# Reading a nanobody interface on a Sebaldella monooxygenase

The target is a protein from Sebaldella annotated as an antibiotic biosynthesis monooxygenase, possibly a single domain of it.

Target sequence: MVVVTAKMFFNQGKLKEAENILKELIEKTNQEDGCIEYKSYLSNSSSDEIVIIEKWESQAHLDAHMKTKHFTELLPKIGEMCSKKTEISVYSPLI

The binder is a 123-residue nanobody, with three binding loops called CDR1, CDR2 and CDR3.

Starting nanobody: QVQLVESGGGLVQAGGSLRLSCAASGFTIKHYDMGWYRQAPGKEREFVAAINDDGGSTYYADSVKGRFTISRDNAKNTVYLQMNSLKPEDTAVYYCAVILGRLGGRPYGVIYWGQGTQVTVSS

Structure prediction before any mutation:
Amino acid sequence: MVVVTAKMFFNQGKLKEAENILKELIEKTNQEDGCIEYKSYLSNSSSDEIVIIEKWESQAHLDAHMKTKHFTELLPKIGEMCSKKTEISVYSPLI
Amino acid sequence: QVQLVESGGGLVQAGGSLRLSCAASGFTIKHYDMGWYRQAPGKEREFVAAINDDGGSTYYADSVKGRFTISRDNAKNTVYLQMNSLKPEDTAVYYCAVILGRLGGRPYGVIYWGQGTQVTVSS
């Protein structure tokens, strides 16, 4: 199992515009083979910051995710609303 | 309007050098990782090199390590690719890219693509 956190930083006021695109990305991603969990969370310290927490059965499933139409078409649209790069971290289960 | 315009491509003999430039307009690159990709005829676009937002870390495809150097000048809103010891296998259209984030060393999504510049390496 591979766990990913993707922390995204939005330009002021842009997160609300991104919500429908994020919803579509999440819905389609949760239908992918090997997607255990794919959920977005709002930061308690900034109204313009979110994290997407992802759980994949394997690295191969994560690699396939990054090639899907919904990833390649929707993620750039979300990225255009960001103020800086997305911070990506990868984890293995500890316990 | 966001634009990435590559320049510096051309025809060069094997063993030669070229320096590619990518000038960005319509946004500032200083908050983003930047990368170079290439696409040879009949092949998928492949990753070449990436550099983080402040220039402190770089990552290269195995096929170009030791020969290519990515750099950036945030004051000029420009990214560079120094290509040394060029081989016929390096023949491709080279694309500058704004990278959304990085998974380990490799890109995690591309926000914007450049127009591309042709590099042709003759034997």

The target's site combines helical residues between Gln59 and Glu80, strand residues including Glu54, Ile88 and Val90, and a loop from Cys82 to Thr86. Numbering runs sequentially along each chain, without an antibody scheme.

All structures and outcomes here are computed, and none is measured. Each step makes substitutions in the nanobody and is compared with the parent sequence, the best design so far.

## 1. What do Leu103Ala and Tyr112Val do?

Prediction: The variant is a far poorer predicted binder.

In CDR3, Leu103 rests against target Leu62, Met66 and Val90, whereas the small alanine only grazes Ile88 and Val90. Val112 loses tyrosine's contact with target Glu80, as does neighboring Ile111, and the pose shifts. Lost packing is a likely cause, but either substitution could be responsible.

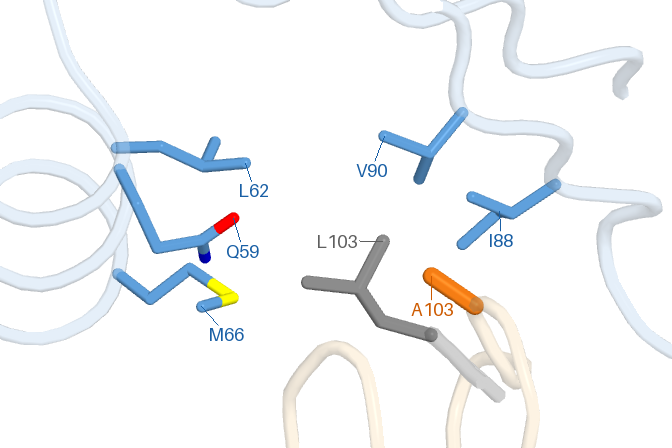
Leu103Ala near target Leu62, Met66 and Val90, with the old side chain gray, the new one orange and target residues blue. Only one of the repeated predictions is pictured each time, with dashes for its possible hydrogen bonds; the text counts only contacts that most of the models share.

## 2. How does His31Glu fare?

Prediction: It is computed to be favorable, and joins the parent sequence.

Both residues at this CDR1 position lie against target Lys84 and form a backbone-to-backbone hydrogen bond with Lys85. No new salt bridge appears, and the contacts do not explain the gain.

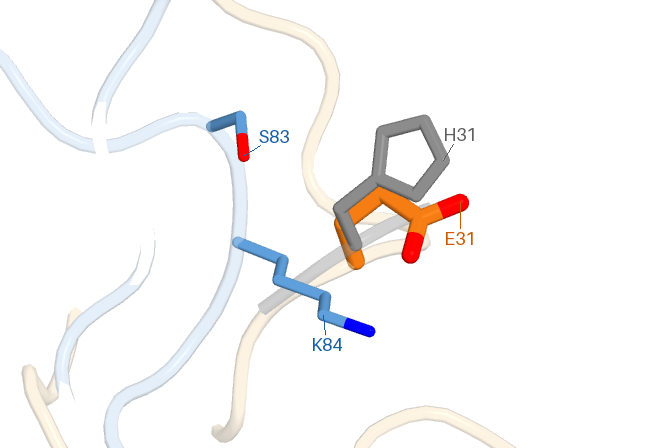
His31Glu beside target Ser83 and Lys84.

## 3. What follows from Glu31Asp and Tyr32Arg?

Prediction: The score is about level, so the parent stays.

Asp31 preserves glutamate's contacts. Arg32 keeps tyrosine's hydrogen bond to the target's Cys82 backbone and still touches Lys84, but loses the Lys84 backbone bond and the Lys85 contact. The surviving contacts may be enough to hold CDR1.

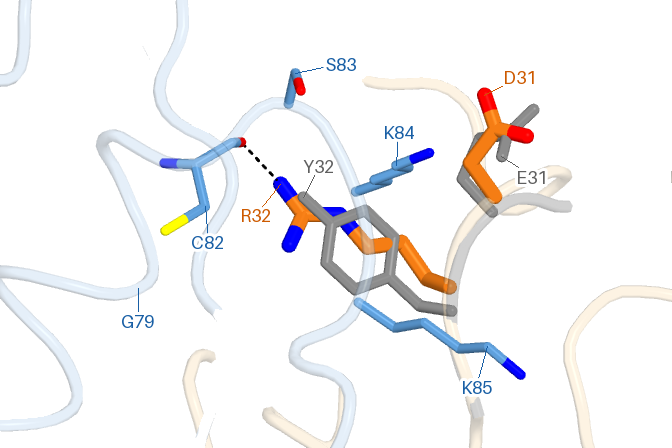
Glu31Asp and Tyr32Arg along target Cys82 to Lys85.

## 4. What happens with Arg106Glu?

Prediction: The change is computed to be roughly neutral and is not kept.

Reversing this CDR3 charge removes a salt bridge to target Asp63, and Glu106 finds no lasting partner. Binder Leu100 also loses touch with target Met8. The bridge appears dispensable, perhaps because water competes for such charges.

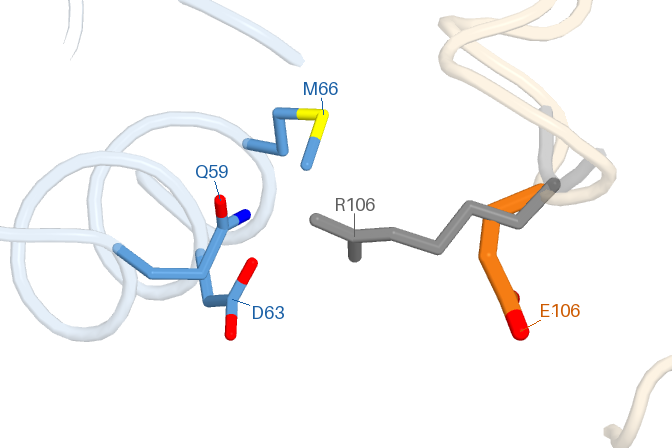
Arg106Glu near target Gln59, Asp63 and Met66.

## 5. What about Arg106Tyr with Tyr112His?

Prediction: The pair is inferior by the score.

Tyr106 gives up the Asp63 bridge without replacing it, while His112 still meets target Glu80. Losing that bridge was tolerated in step 4, so the contacts offer no clear explanation.

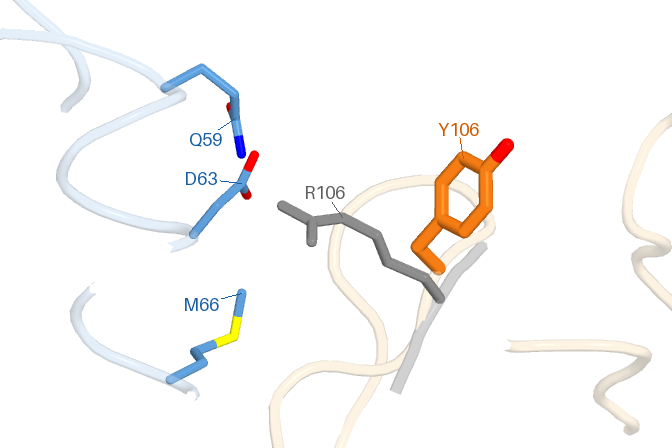
Arg106Tyr near target Gln59, Asp63 and Met66.

## 6. How does Tyr108Val compare?

Prediction: Predicted binding is little changed, and the parent keeps tyrosine.

In CDR3, Tyr108 hydrogen-bonds to target Glu54 and nestles among Met66, Phe71, Leu75 and Ile88. Valine gives up Glu54 and Leu75 but retains the others, suggesting that hydrophobic contact matters more here than the hydroxyl.

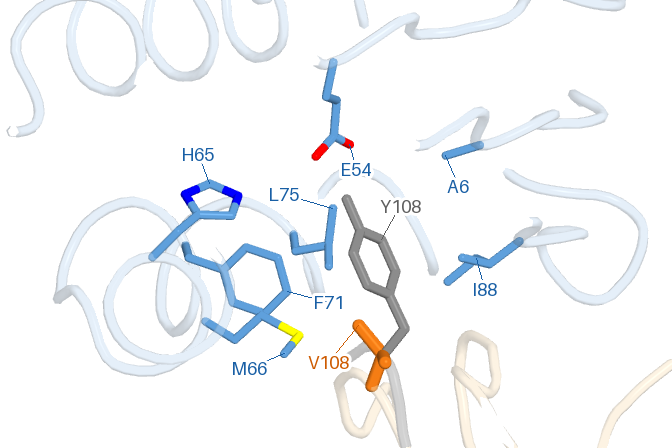
Tyr108Val among target Glu54, Met66, Phe71, Leu75 and Ile88.

## 7. What do Asp33Glu and Tyr108Arg bring?

Prediction: They are predicted to destabilize the complex severely.

No reliable binding arrangement emerges. Arginine would bring a charge into Tyr108's largely hydrophobic surroundings, while the longer glutamate could disturb CDR1's salt bridge from Asp33 to target Lys85. The two effects cannot be separated.

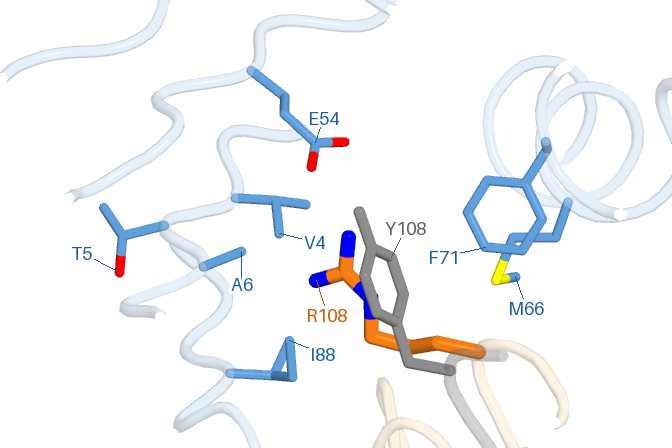
Tyr108Arg laid onto the parent's pose, near target Glu54, Met66, Phe71 and Ile88.

## 8. What is the effect of Gly101Asn?

Prediction: It is computed to be strongly unfavorable.

Gly101 in CDR3 only brushes target Thr86 and Ile88, yet the variant cannot be placed with confidence. There may be no room for a side chain, or the loop may need backbone angles that glycine adopts most easily.

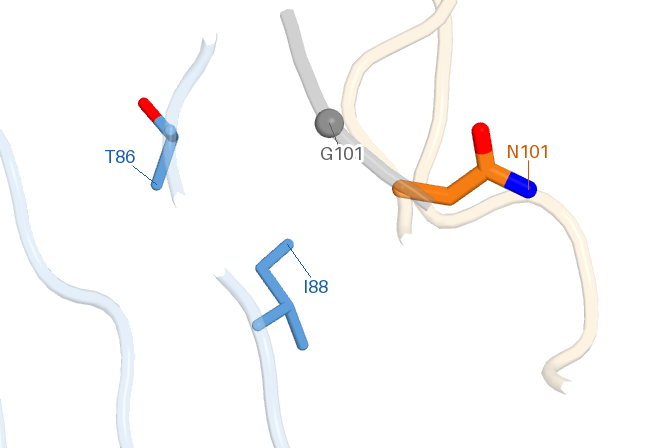
Gly101Asn beside target Thr86 and Ile88.

## 9. Where does Asn52Ser lead?

Prediction: The variant scores much like the parent, which remains in place.

Asn52 in CDR2 makes only glancing contact with target Lys85, and the shorter serine makes none consistently. This position seems peripheral.

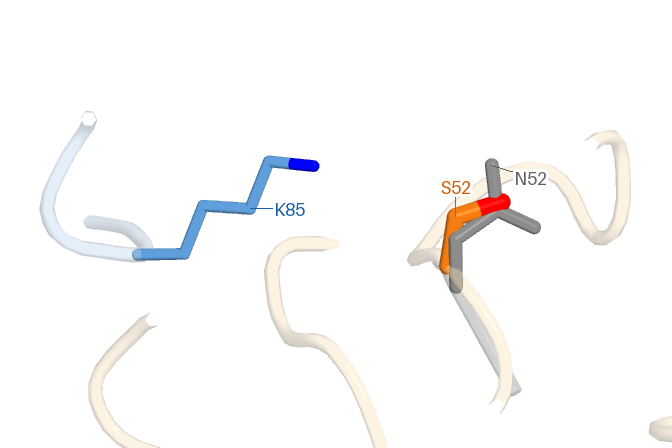
Asn52Ser near target Lys85.

## 10. How do Asp33Leu and Gly109Val perform?

Prediction: Together they make a much poorer predicted binder.

The model finds no dependable pose. Leucine cannot form Asp33's salt bridge with target Lys85, and branched valine may crowd the spot where CDR3's Gly109 skims target Phe71 and Leu75. Either could account for the drop.

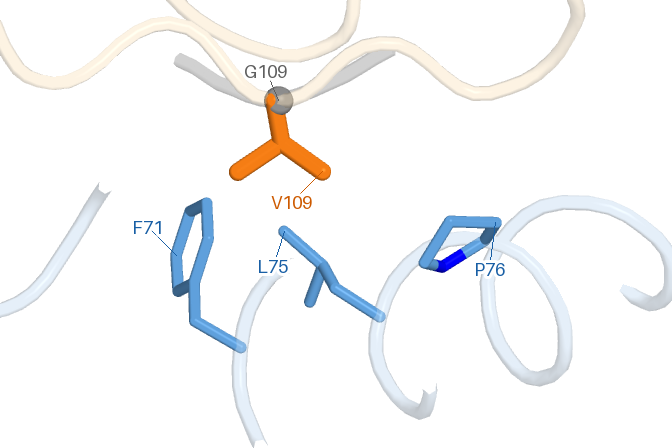
Gly109Val laid onto the parent's pose, near target Phe71, Leu75 and Pro76.

## 11. What comes of Glu31Trp and Leu103Tyr?

Prediction: The pair is predicted to stabilize the complex, and both enter the parent sequence.

Trp31 maintains the contacts with target Lys84 and Lys85. Tyr103 trades leucine's Leu62 and Met66 contacts for Ile88, keeps Val90 and adds a hydrogen bond to target Gln59. A ring with a polar tip plausibly suits this hydrophobic patch with its polar edge, though neither substitution is tested alone.

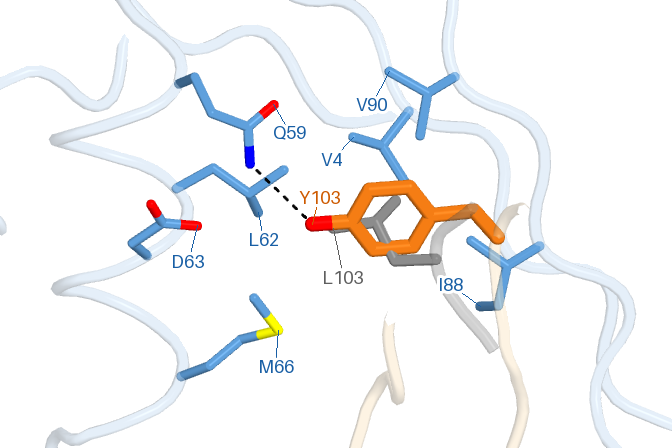
Leu103Tyr among target Gln59, Leu62, Met66, Ile88 and Val90.

## 12. What do Leu100Tyr and Tyr103Leu change?

Prediction: The result is far inferior by the score.

Its placement on the target is uncertain. In the parent, CDR3's Leu100 fits against target Met8, Leu75 and Thr86, sharing a backbone hydrogen bond with Thr86. Earlier parents accommodate Leu103, so crowding by Tyr100 is the likelier, though unproven, cause.

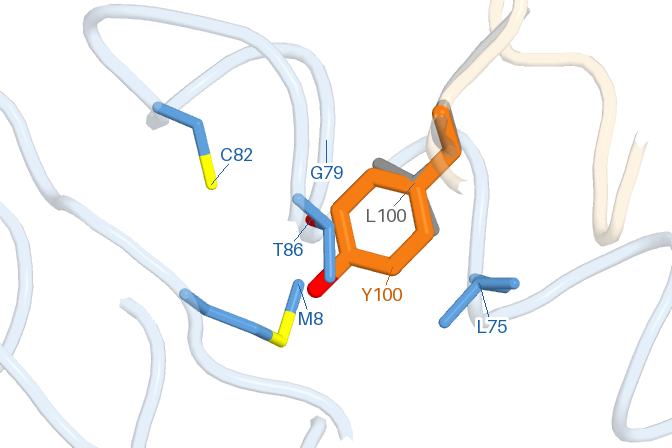
Leu100Tyr laid onto the parent's pose, near target Met8, Leu75 and Thr86.

## 13. How does Ile111Thr with Tyr112Arg turn out?

Prediction: The combination is computed to be unfavorable.

Arg112 gains a salt bridge to target Glu80, while Thr111 keeps isoleucine's Gly79 contact but exchanges Glu80 for Leu75. Elsewhere, binder Tyr32 loses its bond to the Lys84 backbone, and Leu100 loses Met8. The new charge pair apparently fails to offset these changes.

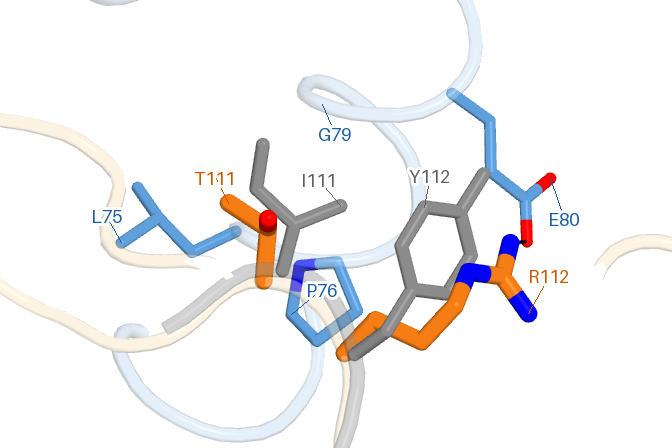
Ile111Thr and Tyr112Arg near target Leu75, Gly79 and Glu80.

## 14. What happens with Arg102Gly and Ile111Asn?

Prediction: Marked destabilization of the complex is predicted.

In CDR3, Arg102 lightly touches target Thr86 and Ile88, and glycine grazes only Ile88. Asn111 retains Gly79 but loses Glu80, and binder Leu100 again parts from Met8. A floppier loop and less nonpolar surface at 111 could both contribute.

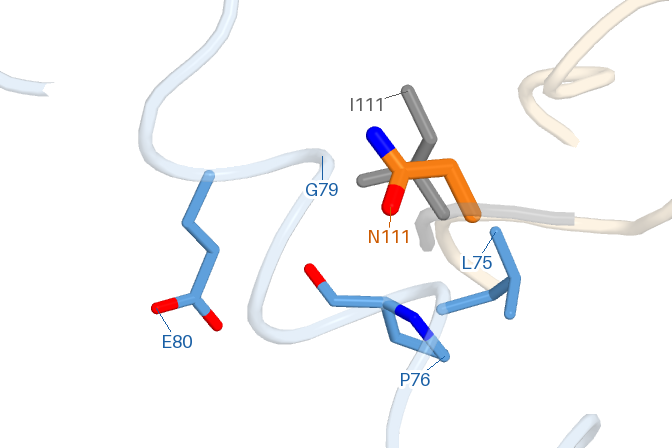
Ile111Asn near target Leu75, Gly79 and Glu80.

## 15. What does Gly109Asp do?

Prediction: This variant is a far poorer predicted binder.

No convincing pose is found. Aspartate would add bulk and charge beside the target's hydrophobic Phe71 and Leu75. Since nonpolar valine also features in the steep drop of step 10, limited space or backbone geometry may be the shared problem.

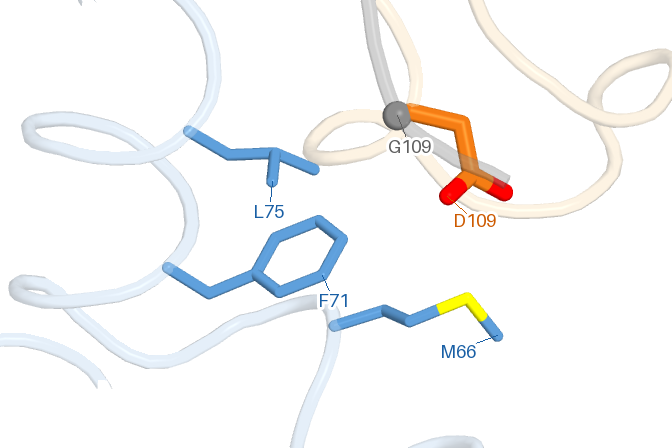
Gly109Asp laid onto the parent's pose, near target Met66, Phe71 and Leu75.

## 16. How do Tyr103Ile and Ile111His fare?

Prediction: They are computed to be highly unfavorable.

Ile103 keeps target Ile88 and Val90 but cannot hydrogen-bond to Gln59. His111 loses Glu80 while gaining a bond to the Gly79 backbone, and binder Tyr108 picks up target Ala6. Meanwhile, Trp31 loses both Lys84 and Lys85, and Tyr32 loses its Cys82 bond. These CDR3 changes seem to unsettle CDR1 too.

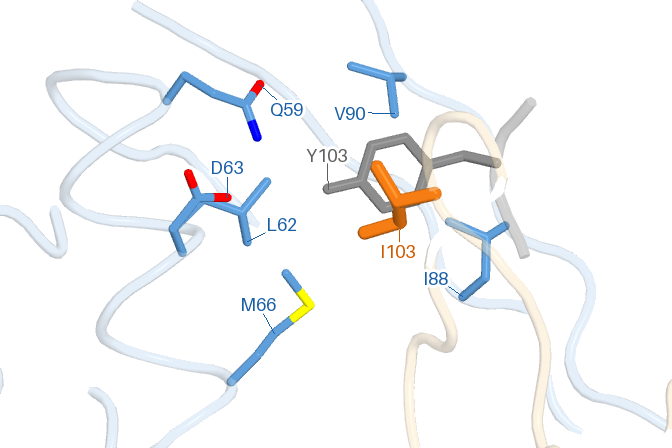
Tyr103Ile near target Gln59, Ile88 and Val90.

## What this target wants

The best design comes from step 11 and differs from the start by His31Trp and Leu103Tyr. It is a better predicted binder than the start, with a moderately confident modelled interface.

Final nanobody: QVQLVESGGGLVQAGGSLRLSCAASGFTIKWYDMGWYRQAPGKEREFVAAINDDGGSTYYADSVKGRFTISRDNAKNTVYLQMNSLKPEDTAVYYCAVILGRYGGRPYGVIYWGQGTQVTVSS

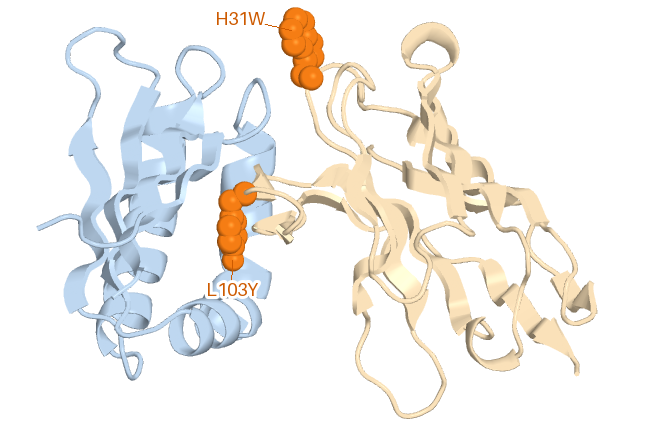
The final complex, with the target pale blue, the binder pale orange and side chains that differ from the start as orange spheres.

The predictions favor a largely hydrophobic CDR3: leucine at 100, tyrosine at 103 reaching target Gln59, tyrosine or valine at 108, and Ile111 and Tyr112 beside target Glu80. Much of this evidence comes from paired substitutions.

Along the target's Cys82 to Lys85 loop, the favored designs keep CDR1's backbone hydrogen bonds, and binder Asp33 and Asp53 pair with Lys85, though neither aspartate is tested alone. Position 31 accepts varied side chains, while Asn52 and Arg106 each tolerate a replacement.

The clearest predicted liability is replacing glycine at 101 or 109, despite their slight contacts. More tentatively, the predictions discourage extra bulk at 100, a very small residue at 103, charge at 108 and polar residues at 111.